Fitting a nanobody to a DUF7668 domain-containing protein

This site on a DUF7668 domain-containing protein from Gammaproteobacteria mixes nonpolar side chains with acidic and polar groups, spread over strands, loops and a short stretch of helix. A binder that covers it displaces water and must make up for the hydrogen bonds that water supplied. Every structure and binding effect described here is computed, not measured.

Target sequence: MSQNIVAVEDEHASHPIATDWRPMLAEVVERFVKGDFNLSNPVSGVLPVETDVARHNKDYVTSYGQPLASLSNEVWNSSCAQWMGTHWDIIIDLCTATDGISDLVLTGKVVNINGKAMFTVGLIYVP

Starting nanobody: QVQLQESGGGLVQAGGSLRLSCAASGGRISKYAVGWFRQAPGKEREFVAASTGSGGSTYYADSVRGRFTISRDNAKNTVYLEMNSLKPEDTAVYYCAANRFLSSPEPTPSEFNFWGQGTQVTVSS

Structure prediction before any mutation:
């Protein structure tokens, strides 16, 4: 799909994740695929990962028992964002090598700061 | 994109019971908040019940609280609405709907992105 999706400030419904955010979000997941849950080298547009969040995510993925894989393009059809009044909460469906799109999600928040979207990494878990 | 299909509707005497099923395909229902809505002839769709996820919070419209129960079977990728002590005013087409977020305990239909086609429930007096 070549359609450009913009962020929507709608408190009452979820919408697809903005196209402009997808490269930074995919890069975060690539780091997690390589085992770097702390984002040891910064990703542009992504805030430092809280220590307890990184620890949780590493432990959770390890105990889940399937390695994470790079996001397929299909994840953007089901991943979503919702405006919460000051930021967007987001849900990204994660892939594993075994299952493709899995039961795992990555959560987080996006906030506009001076016209730039900034992502805070949340928890990985099975909802 | 998840697809939803309701079943289990039918004709039942007042005071009776029915269990509606909402079977999901093309996605894992455990990842979605699920709502049940109903629409009687000539009326707008109204909220009945919602579940925020596996083991999550459940919410009910006042008119059905204590009589209806929403539940899930993730292995069957299905959400249920157990309806007891049915009344003629429960007569409606019942729809299940899904969304990744649930922003309030009594959501409106516009908050849900995915909908089933509905199943008719008729309660005779």
């Amino acid at each position: 799909m070549s359609q450009n999706i913009v962020a929507v400030e709608d408190e009452h419904a979820s919408h697809p994740i903005a196209t402009d955010w997808r490269p930074m979000l995919a890069e975060v997941v690539e780091r997690f695929v390589k085992g770097d849950f702390n984002l040891s080298n910064p990703v542009s547009g992504v805030l430092p990962v809280e220590t307890d969040v990184a620890r949780h995510n590493k432990d959770y993925v390890t105990s889940y028992g399937q390695p994470l894989a790079s996001l397929s393009n299909e994840v953007w059809n089901s991943s979503c964002a919702q405006w919460m009044g000051t930021h967007w909460d987001i849900i990204i469906d994660l892939c594993t090598a075994t299952d493709g799109i899995s039961d795992l999600v990555l959560t987080g928040k996006v906030v506009n700061i001076n016209g730039k979207a900034m992502f805070t990494v949340g928890l990985i878990y099975v909802p | 994109q998840v697809q939803l299909q309701e079943s289990g509707g039918g004709l039942v005497q007042a005071g009776g019971s029915l269990r509606l099923s909402c079977a999901a395909s093309g996605g894992r229902i455990s990842k979605y908040a699920v709502g049940w809505f109903r629409q009687a002839p000539g009326k707008e769709r109204e909220f009945v019940a919602a579940s925020t996820g596996s083991g999550g919070s459940t919410y009910y419209a006042d008119s059905v609280r204590g009589r209806f129960t929403i539940s899930r079977d993730n292995a069957k990728n299905t959400v249920y609405l157990e309806m007891n002590s049915l009344k003629p005013e429960d007569t409606a087409v019942y729809y299940c709907a899904a969304n990744r977020f649930l922003s309030s305990p009594e959501p409106t239909p516009s908050e849900f992105n995915f909908w089933g086609q509905g199943t008719q429930v008729t309660v005779s007096s």

Numbering runs sequentially along each chain, not by an antibody scheme. At the start, the binder's CDR1 loop pairs Arg28 with target Asp103 and Lys31 with target Asp93. In its CDR3, Arg100 also pairs with that Asp93, while Phe101 lies across the target's strands. Each trial mutates the current lead, the best binder so far, and is compared with it.

1. Gain, loss or no change from Ser103Leu? Prediction: a gain, and the mutation is kept. Serine at this CDR3 position only grazes target Glu11 and Gln82, whereas leucine rests against that glutamine. The larger nonpolar side chain probably fills space that serine leaves open.

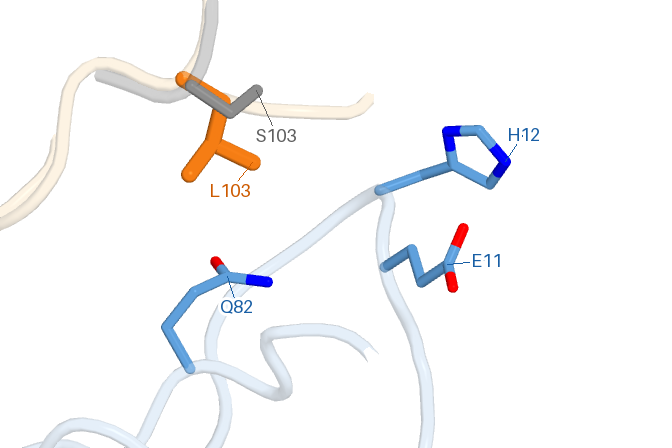
Ser103Leu, with the old side chain in gray, the new one in orange, and target Glu11, His12 and Gln82 in blue. Here and below, any dashes link polar atoms that lie close in one sampled model; the discussion ignores those that don't recur across predictions.

2. Briefly, what does Arg100Ser do to binding? Prediction: it impairs it severely, so arginine stays. Besides its salt bridge to target Asp93, arginine lies against target Cys80 and Ile91 and hydrogen-bonds to the backbone of target Ser78. The serine variant cannot be placed reliably on the target, plausibly because those interactions anchor CDR3.

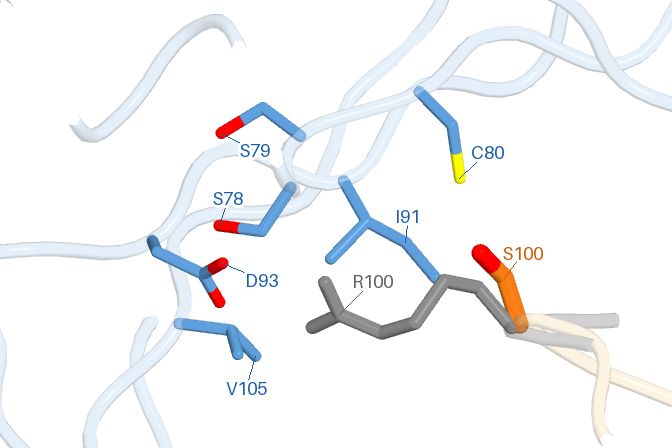
Arg100Ser laid onto the earlier design's pose, near target Ser78, Cys80, Ile91 and Asp93.

3. In the model, does Ser110Glu/Glu111Asn tighten or loosen the complex? Prediction: it tightens it greatly, and both mutations carry forward. The old CDR3 residues only brush target His12. Now Glu110 presses against that histidine and hydrogen-bonds to it, while Asn111 bonds to its backbone. This grip seems to outweigh some lost contact with target Ser14, though neither mutation can be credited alone.

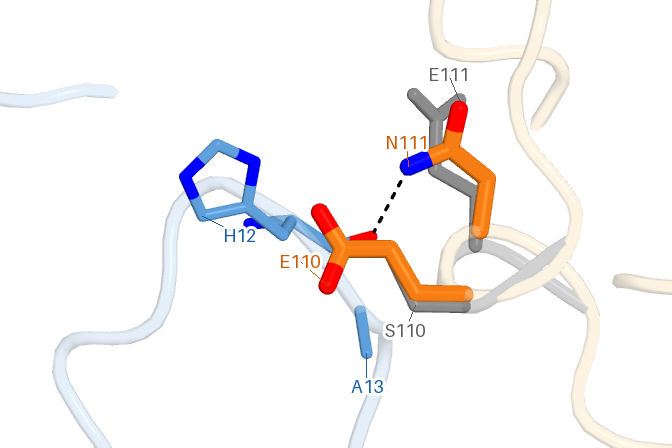
Ser110Glu/Glu111Asn beside target His12 and Ala13.

4. Where does Asn113Tyr land relative to the current lead? Prediction: far below it. This CDR3 asparagine hydrogen-bonds to the backbone of target Ser14, while tyrosine finds no lasting contact. A bulky ring probably cannot put a polar group where the short amide does. Asparagine stays.

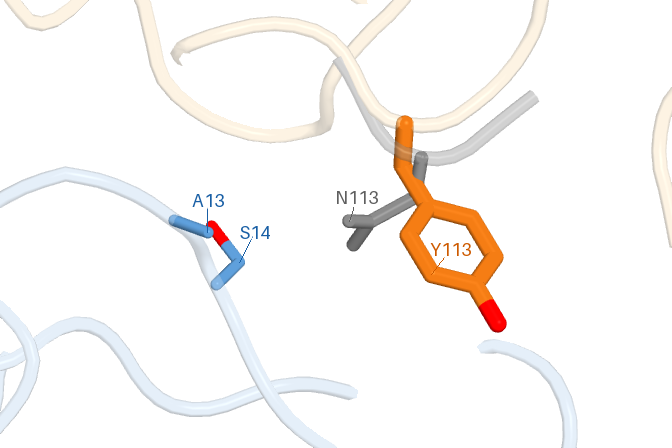
Asn113Tyr beside target Ala13 and Ser14.

5. Is Arg28Pro/Asn113Arg a gain or a loss for binding? Prediction: seemingly a large loss, and neither is kept. Pro28 gives up the salt bridge to target Asp103. Arg113 loses the bond to the backbone of target Ser14 and merely skims target His15 and Pro16. Binder Glu110 also loses its hydrogen bond to target His12. The cost cannot be divided between the mutations.

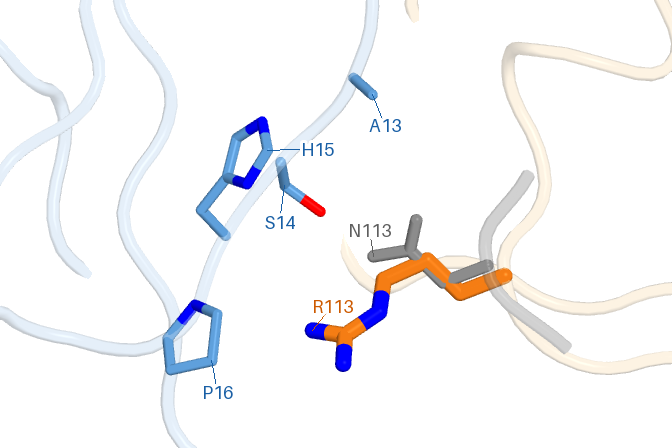
Asn113Arg with target Ala13, Ser14, His15 and Pro16.

6. Will Lys31Val let the binder engage the target more strongly? Prediction: no, much less strongly, so lysine stays. Lysine forms a salt bridge with target Asp93, bonds to the backbone of target Ser102 and leans on target Asp103. Valine contacts only target Pro127, and likely lacks the reach and charge that this acidic patch favors.

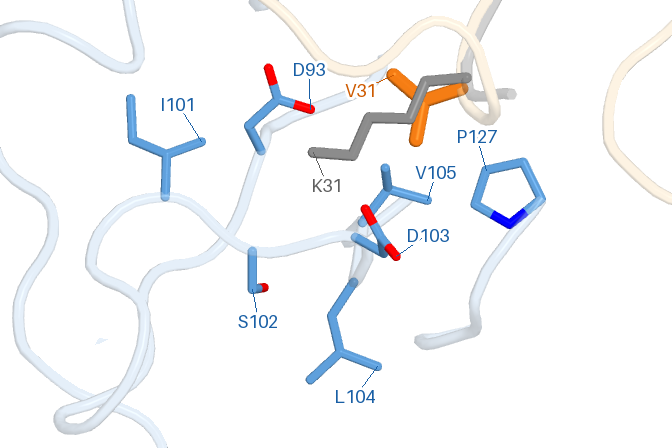
Lys31Val with target Asp93, Ser102, Asp103 and Pro127.

7. Gain, loss or no change from Thr52Ile? Prediction: a loss, and threonine stays. Neither residue at this CDR2 position holds a contact with the target, and binder Phe101 and Asn113 even gain contacts with target Ser14. The contacts do not explain this result.

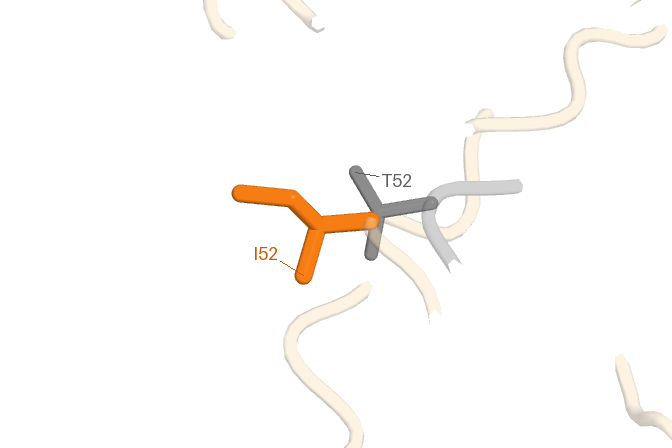
Thr52Ile, with no target residue close enough to be drawn.

8. Briefly, how does Asn111His affect binding? Prediction: it impairs it, so asparagine stays. Histidine sits against target His12 but drops the hydrogen bond to its backbone, suggesting that this bond is worth more than simple contact. Other shifts may contribute: binder Gln1 loses its bond to target Asn77, binder Leu103 loses its packing with target His12, and contact with target Ser14 grows.

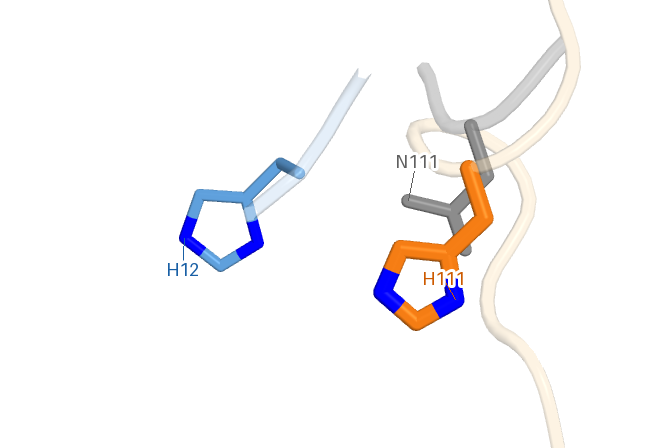
Asn111His beside target His12.

9. Does Leu103Tyr tighten or loosen the modelled complex? Prediction: it loosens it, and leucine stays. In the current lead, leucine nestles against target His12 and Gln82. Tyrosine instead meets target Met84 and hydrogen-bonds to target Asp89. The new contacts apparently do not repay the loss of leucine's fit.

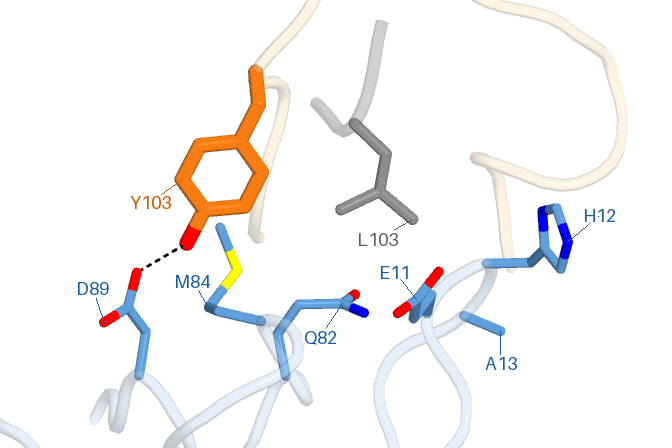
Leu103Tyr with target His12, Gln82, Met84 and Asp89.

10. Where does Arg100Tyr land relative to the current lead? Prediction: far below it, so arginine remains. As with serine, no dependable bound arrangement emerges. Since neither a small nor a large neutral residue substitutes, the position probably needs arginine's combination of length along target Cys80 and Ile91 and positive charge at target Asp93.

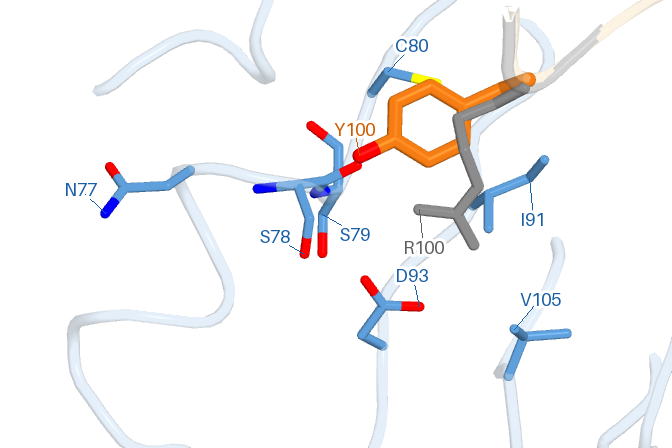
Arg100Tyr laid onto the earlier design's pose, near target Ser78, Cys80, Ile91 and Asp93.

11. Would you call Ser30Leu a gain or a loss for binding? Prediction: seemingly a gain, and it joins the current lead. This CDR1 serine hardly reaches target Pro127. Leucine settles against target Asp103, while binder Arg28 stops packing there but keeps its salt bridge. Better coverage of this target loop may explain the gain.

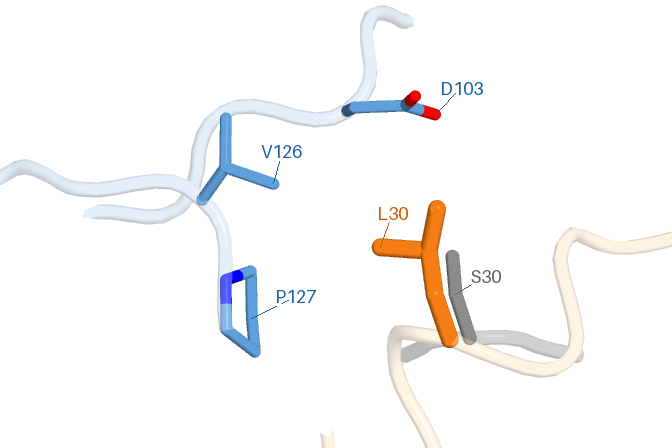
Ser30Leu with target Asp103, Val126 and Pro127.

12. Will Ser54Ala/Phe101Gly let the binder engage more strongly? Prediction: no, far less strongly, and both are dropped. In CDR2, alanine still touches target Pro127 but loses serine's hydrogen bonding to its backbone. Glycine removes the ring spanning target Ser14, Cys80, Gln82, Asp89, Ile90 and Ile91. Binder Arg100 and Leu103 also lose packing, although binder Leu102 picks up contacts. The missing ring is a likely cause, but this trial does not isolate it.

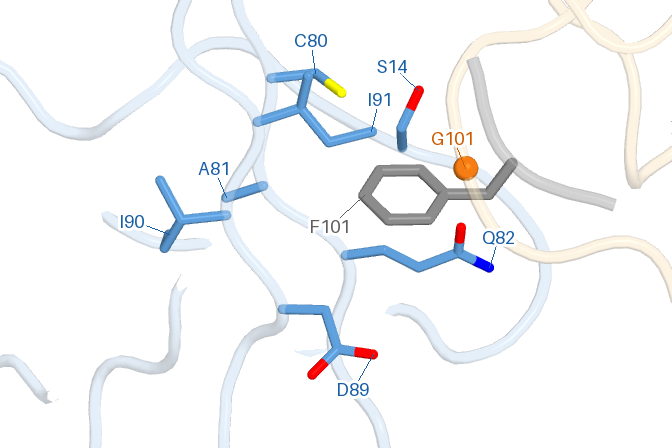
Phe101Gly with target Ser14, Cys80, Gln82, Asp89, Ile90 and Ile91.

13. Gain, loss or no change from Glu110Ser/Asn111Pro? Prediction: a loss, so the current lead stands. Ser110 lets go of target His12, and Pro111, which cannot donate a hydrogen bond, only grazes it. Binder Asn113 also loses its bond to the backbone of target Ser14. Hydrogen bonding to this loop again appears to matter.

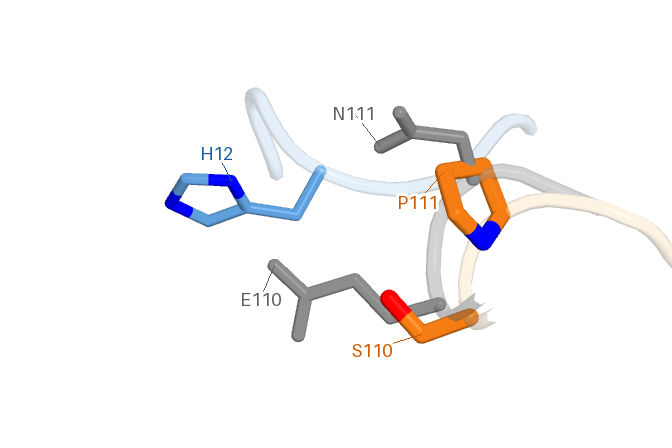
Glu110Ser/Asn111Pro beside target His12.

14. Briefly, what does Lys31Ser do to binding? Prediction: it impairs it severely, and lysine remains. Serine loses the interactions with target Asp93, Ser102 and Asp103 and scarcely meets target Pro127. Both polar serine and nonpolar valine fall far short, which points to lysine's length and charge.

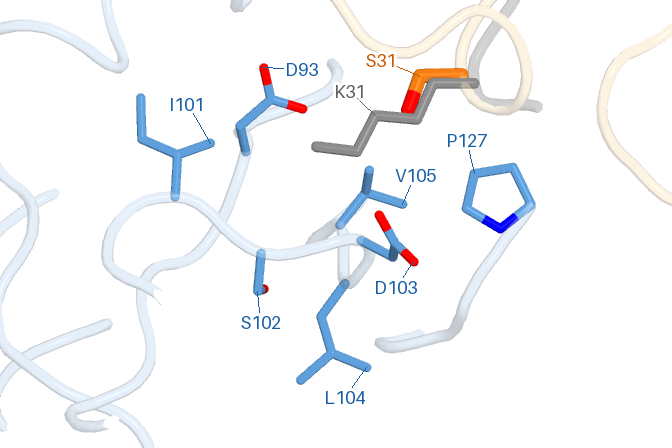
Lys31Ser with target Asp93, Ser102, Asp103 and Pro127.

15. In the model, does Thr52Leu/Leu103Tyr tighten or loosen the complex? Prediction: it loosens it, and neither is kept. Binder position 52 still makes no stable contact, while tyrosine again trades target His12 and Gln82 for target Met84 and Asp89. The result agrees with trial 9 and leaves the effect of Thr52Leu itself unknown.

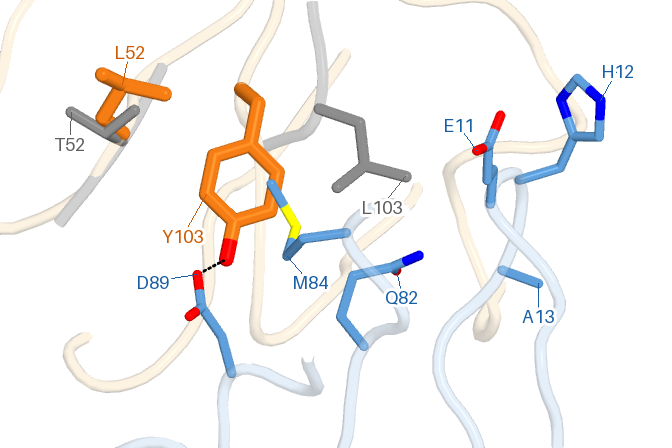
Thr52Leu/Leu103Tyr with target His12, Gln82, Met84 and Asp89.

16. Where does Leu30Trp/Phe101Val land relative to the current lead? Prediction: far below it, and both are discarded. Tryptophan keeps contact with target Asp103, but binder Arg28 loses its salt bridge there. Valine only skims target Ser14, Cys80, Gln82 and Ile91, and binder Arg100 no longer rests on that isoleucine. Valine is probably too small to replace the ring, though tryptophan may share the blame.

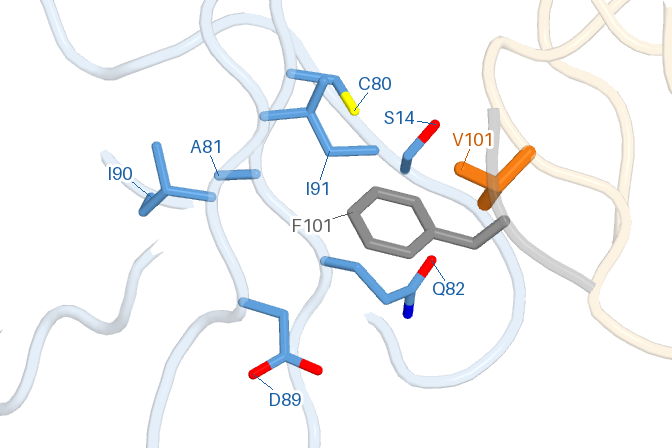
Phe101Val with target Ser14, Cys80, Gln82 and Ile91.

The best design overall comes from trial 11 and carries Ser30Leu/Ser103Leu/Ser110Glu/Glu111Asn. It is predicted to bind far better than the start, and its interface is modelled with confidence.

Final nanobody: QVQLQESGGGLVQAGGSLRLSCAASGGRILKYAVGWFRQAPGKEREFVAASTGSGGSTYYADSVRGRFTISRDNAKNTVYLEMNSLKPEDTAVYYCAANRFLLSPEPTPENFNFWGQGTQVTVSS

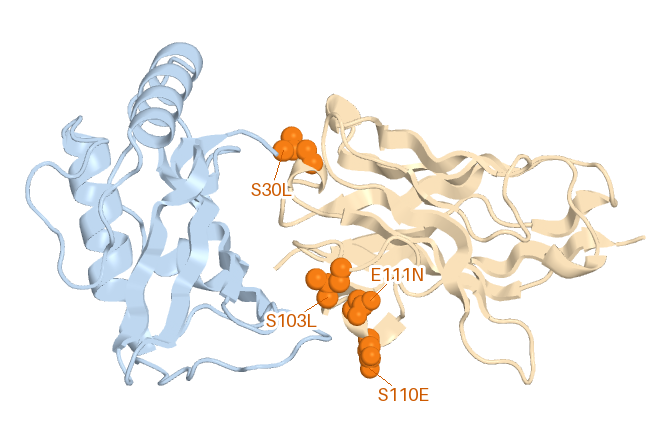
The whole final complex, with the target in pale blue, the binder in pale orange, and side chains that differ from the start as orange spheres.

Against this target, the predictions favor long, positive side chains at binder positions 31 and 100, both reaching target Asp93. They also favor a broad ring like Phe101 over the strands around target Cys80 and Ile91, although that evidence comes only from paired mutations. Around this core, leucine suits binder position 30, against target Asp103, and binder position 103, against target His12 and Gln82. The target loop from His12 to Ser14 is best met by hydrogen bonding from binder Glu110, Asn111 and Asn113.

The predictions argue against neutral replacements at binder positions 31 and 100, small residues at 101, the aromatic rings tried at 103, 111 and 113, and isoleucine at 52. Binder Arg28 and Ser54 are never tested alone, but their polar contacts with target Asp103 and Pro127, respectively, seem worth preserving.